# Minibinder designs against an archaeal NYN domain-containing protein

Target, an NYN domain-containing protein from Archaea: MAIKQKIGIQRIKEYLSARKEGRKKIGVLVDGPNMLRKEFNLNLKEIREILDSYGDVKIAKVFINQYAGEKLVEAIENQGFEPVVTSGDVDVKMAVEAMEIIYNDSIDVLALVTRDADFKAVLQKAMEKGKETIIIGAEPGFSAALKNAADIAICLNEDEE

Starting binder: NERLFRRAVRRLARALKARASSKKGRRVIELYAEYPVRNPRKFSSIEEVERDMRALLALFGALGDDDQ

A model of the two together, with the target as the first chain:
Amino acid sequence: MAIKQKIGIQRIKEYLSARKEGRKKIGVLVDGPNMLRKEFNLNLKEIREILDSYGDVKIAKVFINQYAGEKLVEAIENQGFEPVVTSGDVDVKMAVEAMEIIYNDSIDVLALVTRDADFKAVLQKAMEKGKETIIIGAEPGFSAALKNAADIAICLNEDEE
Amino acid sequence: NERLFRRAVRRLARALKARASSKKGRRVIELYAEYPVRNPRKFSSIEEVERDMRALLALFGALGDDDQ
């Protein structure tokens, strides 16, 4: 009997729990403009829960531009993330901070929440430095190159079994 | 020697910023360069820093004509 149903977040948590090996320290960076879009209905608490099933989240940041409203900033904080407000290019600041995590000996796992293939080079450097990598994205526009570059790829809105 | 390494990082950043093809490229080098300057022991060589800077430039399409 084949049952097709939406079991997204529980299935993801089970997958990660099965791969868990000890107490991993996780740094997660969220590409605000790329992922905090109305069509995705992204839930930062779900991302936190997914990662908590894999390790201890020590760094949790959402990158947003200087025009972000006070309500968005507050919502990010209430979901357990640090809003990083940057002037100009969010992706530049996020890439630099990702590189700093790669050199942070207290972090074992770099998790990036973005669809942007441009972050492939960051994932490659992370693995070179011995970091485990997780990429979390959503369709449409979730780069195949990005999914193939990470150790673990999670698609938030994928319903297929 | 950490002092020599920091000087090399600053020279490298200046050179790559001068050749960057975009404002975004210059900005990413400017922001990134402070990390190896403040944390020289995290890096195995100046060549590692250069690879990082070039990868960041490529990420944003800012390598210009010297990208072979």

All structures and binding outcomes here are computed rather than measured.

## 1. L59R, F60H

The starting binder is the first reference. In its helix 3, L59 packs on target D118 and F119, and F60 on target D91, V92 and A95. In silico, affinity falls far below the reference. R59 forms a salt bridge with D118 but leaves F119, and H60 only grazes the target. Polar groups may suit this partly nonpolar patch poorly.

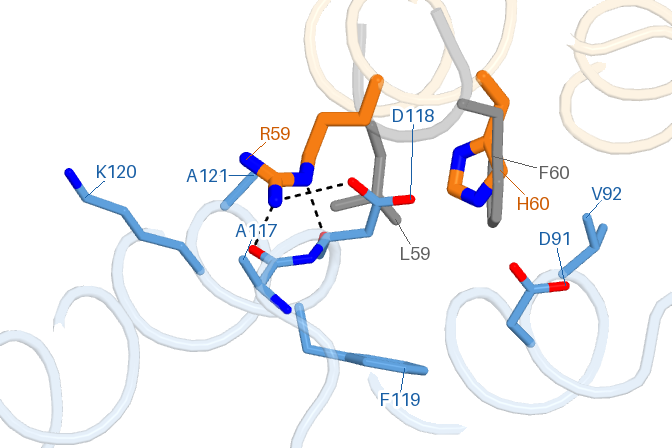
L59R and F60H near target V92, D118 and F119, with old side chains gray, new ones orange and target residues blue. Throughout, dashed lines are the polar contacts of just the one model drawn; the description keeps to bonds found in a majority of the models.

## 2. F43L, D52N

Binder loop residue F43 rests on target Y103, while D52 in helix 3 touches M99, hydrogen-bonds to Y103 and pairs with K125. Swapping in both replacements is predicted to weaken binding. Both still contact Y103, but neutral N52 offers K125 only a hydrogen bond, and the lost charge may matter.

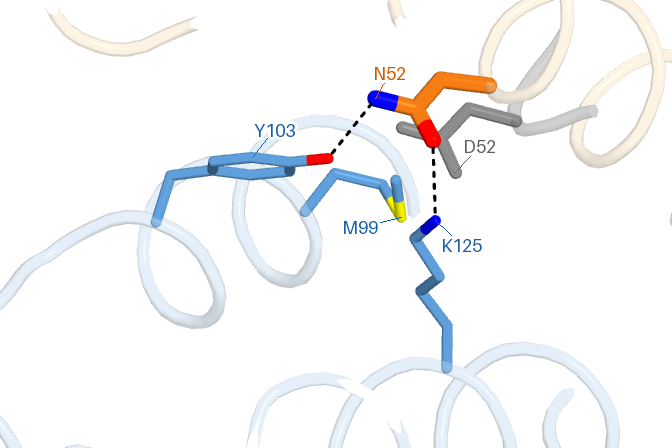
D52N beside target M99, Y103 and K125.

## 3. L31I, E48R, L56E, L59Q

Binder L31, L56 and L59 cover target V96, M99 and F119 respectively, and E48 pairs with target K125 and K129. The predicted outcome is a large loss of binding. No reliable complex emerges. Positive charge facing lysines and polar groups on nonpolar surface are both plausible causes.

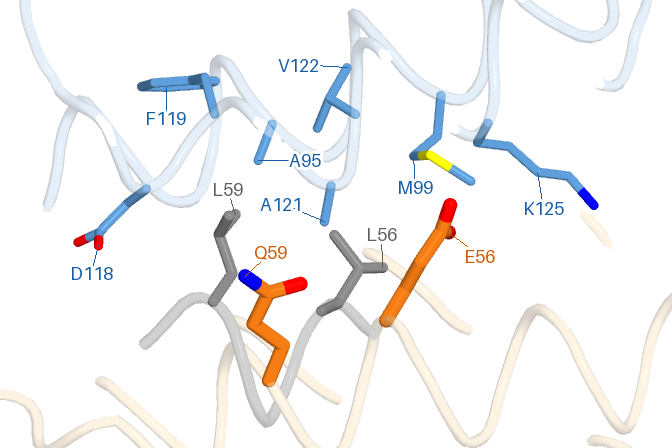
L59Q and L56E, laid onto the reference pose, near target A95, M99 and F119.

## 4. V28A, Y35F

In binder helix 2, V28 touches target V92, and Y35 lies against E100 and Y103. In silico, affinity is on par with the reference, which stays. A28 barely reaches the target, while F35 keeps both contacts, suggesting that the hydroxyl is dispensable.

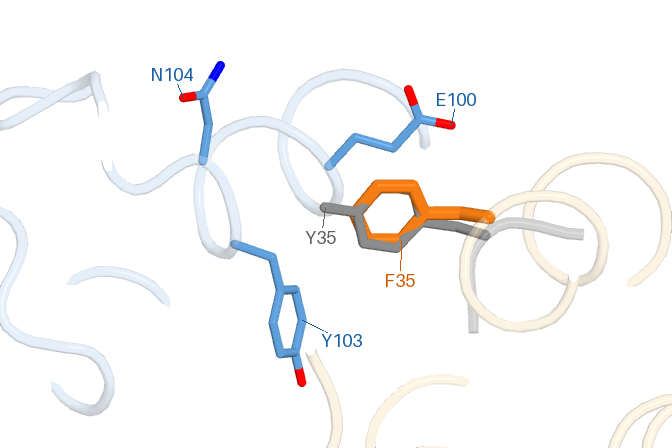
Y35F beside target E100, Y103 and N104.

## 5. L31Y, F43Y, E48Q, R51N

Binder L31 meets target V96, F43 and E48 meet Y103, and R51 sits near the like-charged K125. These replacements give a weaker predicted binder. Packing persists and N51 removes the repulsion, but Q48 cannot form salt bridges with target K125 and K129, a possible reason for the decline.

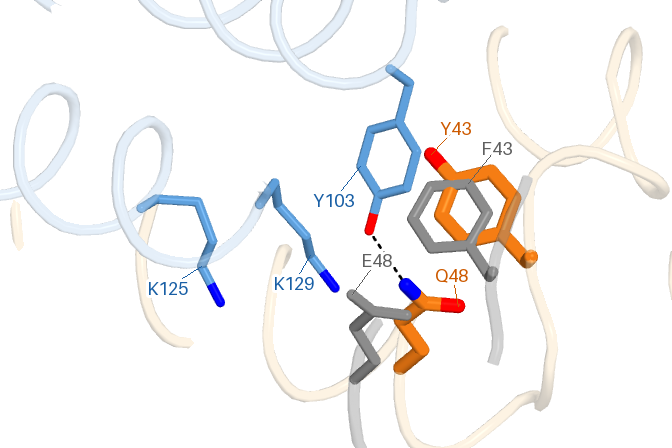
E48Q and F43Y near target Y103, K125 and K129.

## 6. K42F, D52E

Binder loop residue K42 pairs with target D105, and D52 sits among M99, Y103 and K125. The computed outcome is a large loss of binding, with no dependable pose. E52 keeps its charge, so its extra length or the aromatic ring at 42 may be responsible.

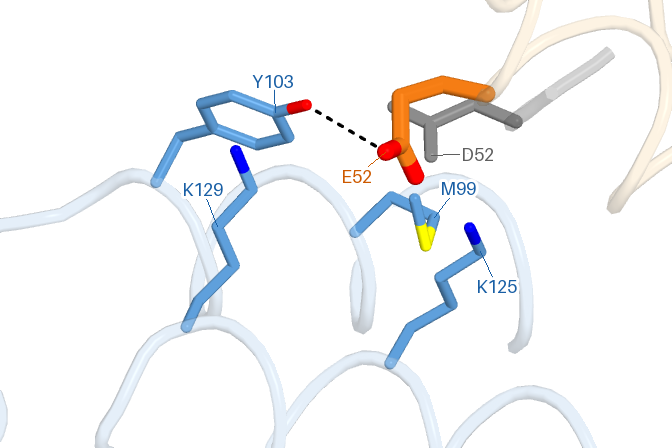
D52E near target M99, Y103, K125 and K129.

## 7. V28A, L59M

Binder V28 contacts target V92, and L59 contacts D118 and F119. In silico, affinity improves, and this design becomes the reference. A28 again makes little contact, while M59 reaches target A95 and keeps D118. Since V28A also appears in the neutral design 4, the flexible, nonpolar methionine is the likelier contributor.

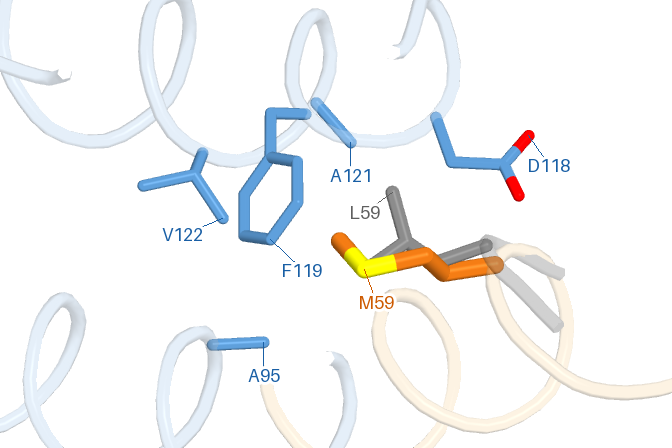
L59M among target A95, D118, F119 and V122.

## 8. A28G, Y32E, K42A, E48V

Binder A28 skims target V92, Y32 covers V96 and M99, and K42 and E48 both hold Y103 while forming salt bridges. Swapping in all four is expected to weaken binding greatly. The complex cannot be placed reliably. Glycine may loosen helix 2, E32 brings charge to nonpolar surface, and A42 and V48 cannot pair with charges.

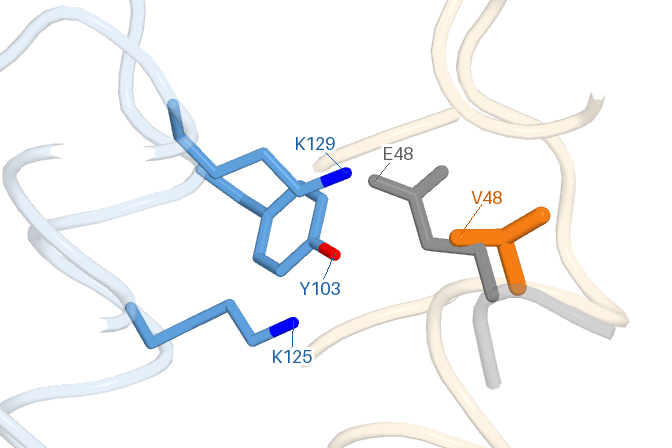
E48V near target Y103, K125 and K129.

## 9. L31I, Y32F, Y35N, F43L

Binder L31 and Y32 rest on target V96, with Y32 also on M99, while Y35 and F43 flank Y103. The predicted outcome is a large loss of binding. Without a trustworthy pose the cause is uncertain, though removing two aromatic rings around Y103 could contribute.

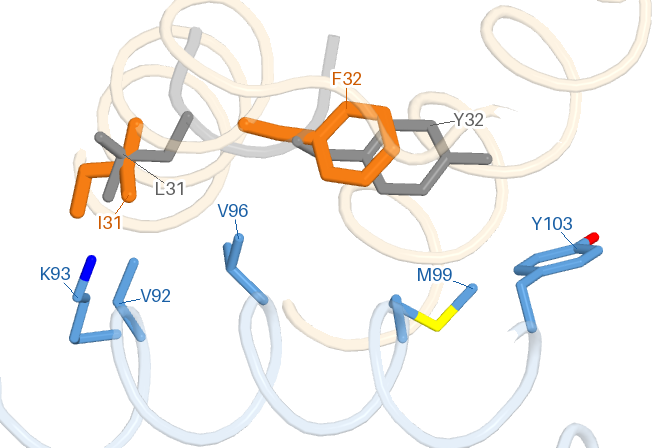
L31I and Y32F near target V92, V96, M99 and Y103.

## 10. K24M, R27Y

In binder helix 2, K24 forms salt bridges with target D89 and D91, and both it and R27 touch V92. In silico, affinity declines. M24 and Y27 preserve packing on V92, but the salt bridges disappear and binder M59 leaves target A95. This acidic edge probably prefers positive partners.

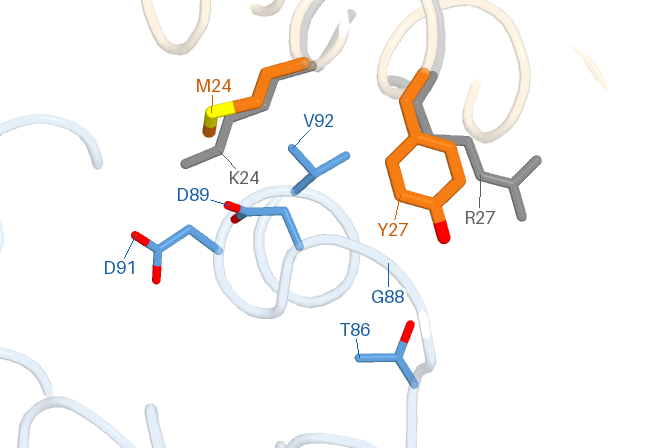
K24M and R27Y near target D89, D91 and V92.

## 11. K23R, A28V

Binder K23, in helix 2, has no lasting target contact, and A28 only brushes V92 and V96. Swapping in this pair gives a stronger predicted binder, the new reference. V28 restores packing on target V92, and binder L56 regains M99. R23 makes no steady contact here, so fuller nonpolar packing may explain the gain, though neither replacement is tested alone.

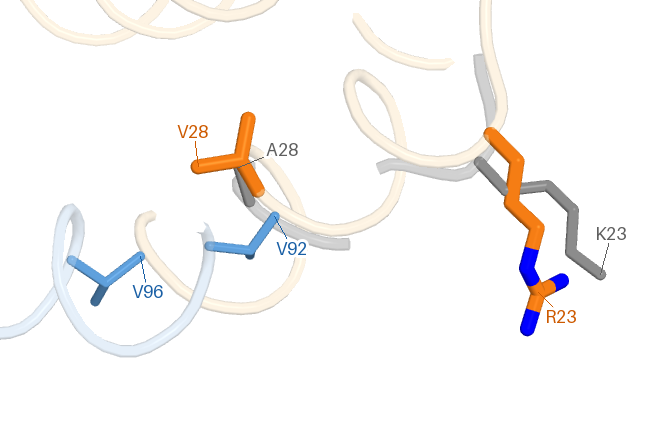
The A28V and K23R design, with target V92 and V96.

## 12. R27N, D52Y

Binder R27 leans on target V92, and D52 contacts M99, Y103 and K125. The modelled outcome is a large loss of binding. N27 hardly touches the target. Y52 keeps a hydrogen bond to Y103 but gives up M99 and the K125 salt bridge, again suggesting that a short acid fits best.

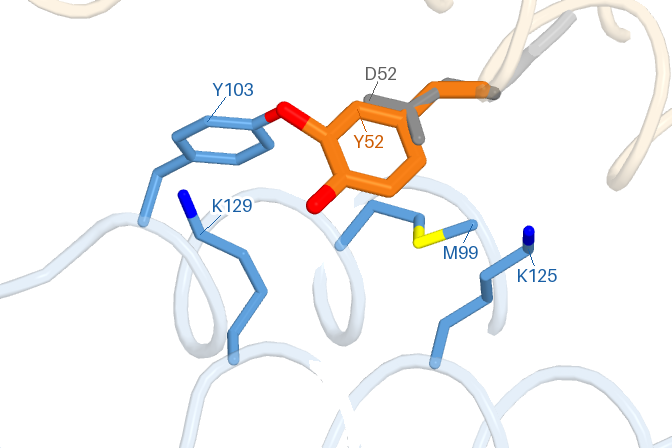
D52Y near target M99, Y103, K125 and K129.

## 13. K24N, Y35R

Binder K24 pairs with target D91, and Y35 packs on E100 and Y103. In silico, affinity drops far below the reference, and no convincing pose forms. N24 lacks the charge to pair with D91, and R35 may be a poor substitute for a ring against Y103.

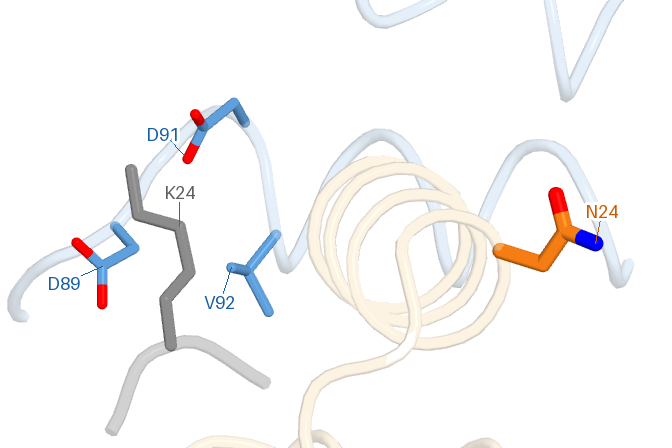
K24N, laid onto the reference pose, near target D89, D91 and V92.

## 14. Y35F, A55L, F60L, D65P

Binder Y35 lies on target E100 and Y103, A55 in helix 3 barely meets A121, F60 covers D91, V92 and A95, and loop residue D65 has no steady contact. These replacements are predicted to strengthen binding and are carried into the reference. L55 now packs on target A121 and K125, and binder L56 gains A95. F35 keeps its contacts, L60 makes little contact, and P65 has none that lasts. The larger side chain at 55 is a plausible, unproven source of the gain.

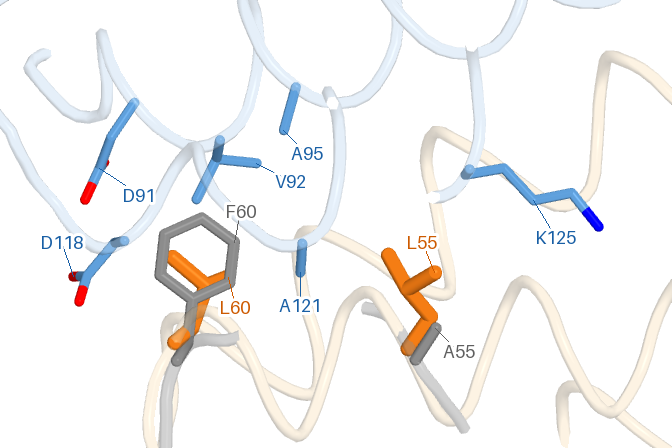
F60L and A55L near target V92, A95, A121 and K125.

## 15. L31F, Y32F, F35Y, E48L

Binder L31 grazes target V92 and V96, Y32 covers V96 and M99, F35 meets E100 and Y103, and E48 bonds to Y103 and K129. The predicted outcome is a large loss of binding. F31 packs more widely and Y35 keeps its contacts, but F32 leaves M99 and L48 loses steady contact altogether. The missing acid at 48 may outweigh the added packing.

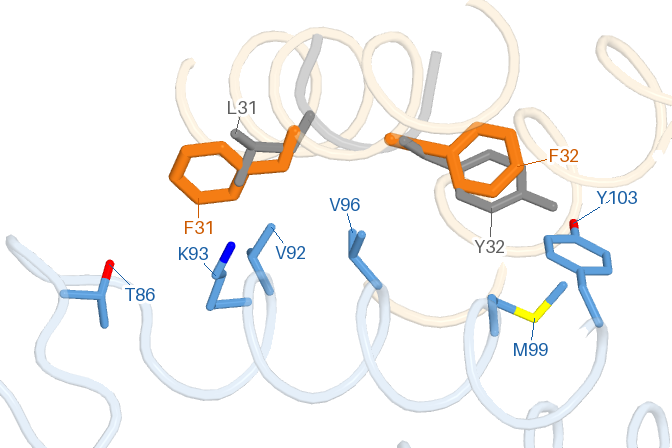
Y32F and L31F near target V92, K93, V96, M99 and Y103.

## 16. R27W, F43R, L55E, L60W

Binder R27 and L60 lightly touch target V92, F43 rests on Y103, and L55 on A121 and K125. In silico, affinity declines sharply, with no credible pose. The tryptophans may crowd V92, while R43 and E55 put charge where nonpolar side chains had packed.

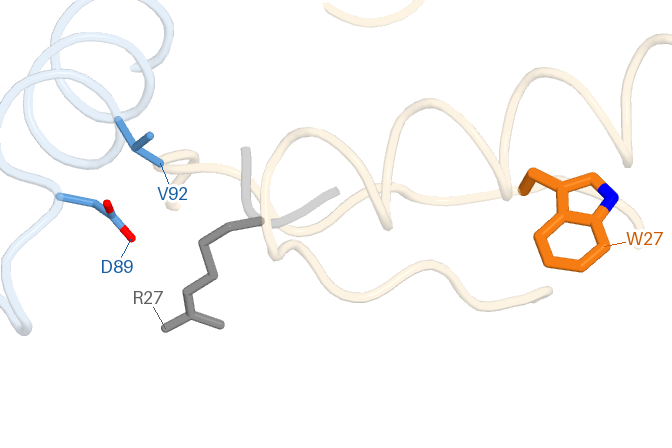
R27W, laid onto the reference pose, near target D89 and V92.

## The best design and what the target wants

Design 14 is the best overall, with a confidently modelled interface and far stronger predicted binding than the start. It carries K23R, Y35F, A55L, L59M, F60L and D65P.

Final binder: NERLFRRAVRRLARALKARASSRKGRRVIELYAEFPVRNPRKFSSIEEVERDMRLLLAMLGALGPDDQ

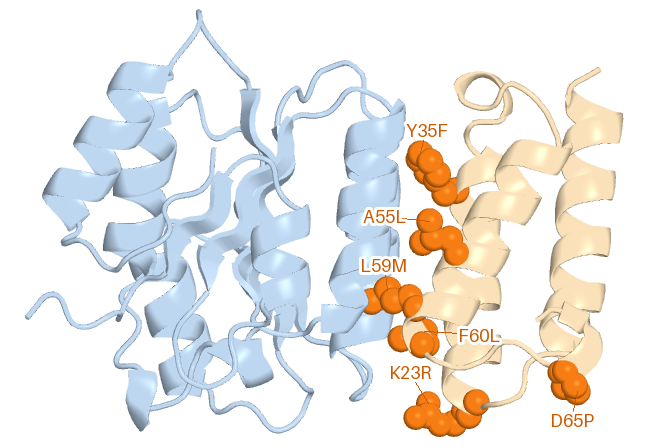
The final complex, with the target pale blue, the binder pale orange and side chains that differ from the start as orange spheres.

The predictions favor nonpolar packing along the target's helices. Binder V28 covers target V92, Y32 covers V96 and M99, and L56 covers A95 and M99. Leucine at binder position 55 reaches target A121 and K125, and methionine at 59 reaches A95, D118 and F119. Aromatic rings at binder 35 and 43 flank target Y103, while position 60 tolerates a smaller leucine.

Around this core, the predictions favor complementary charges. Binder E48 and D52 hydrogen-bond to target Y103 and pair with K129 and K125 respectively. Binder K24 pairs with target D91, and in the final model R23 pairs with D89. The salt bridge from binder K42 to target D105 appears dispensable.

Because replacements always come in groups, individual roles remain inferences. The predictions argue against neutralizing binder positions 24, 48 or 52, lengthening the acid at 52, and placing charged or strongly polar side chains at 32, 35, 43, 55, 56 or 59.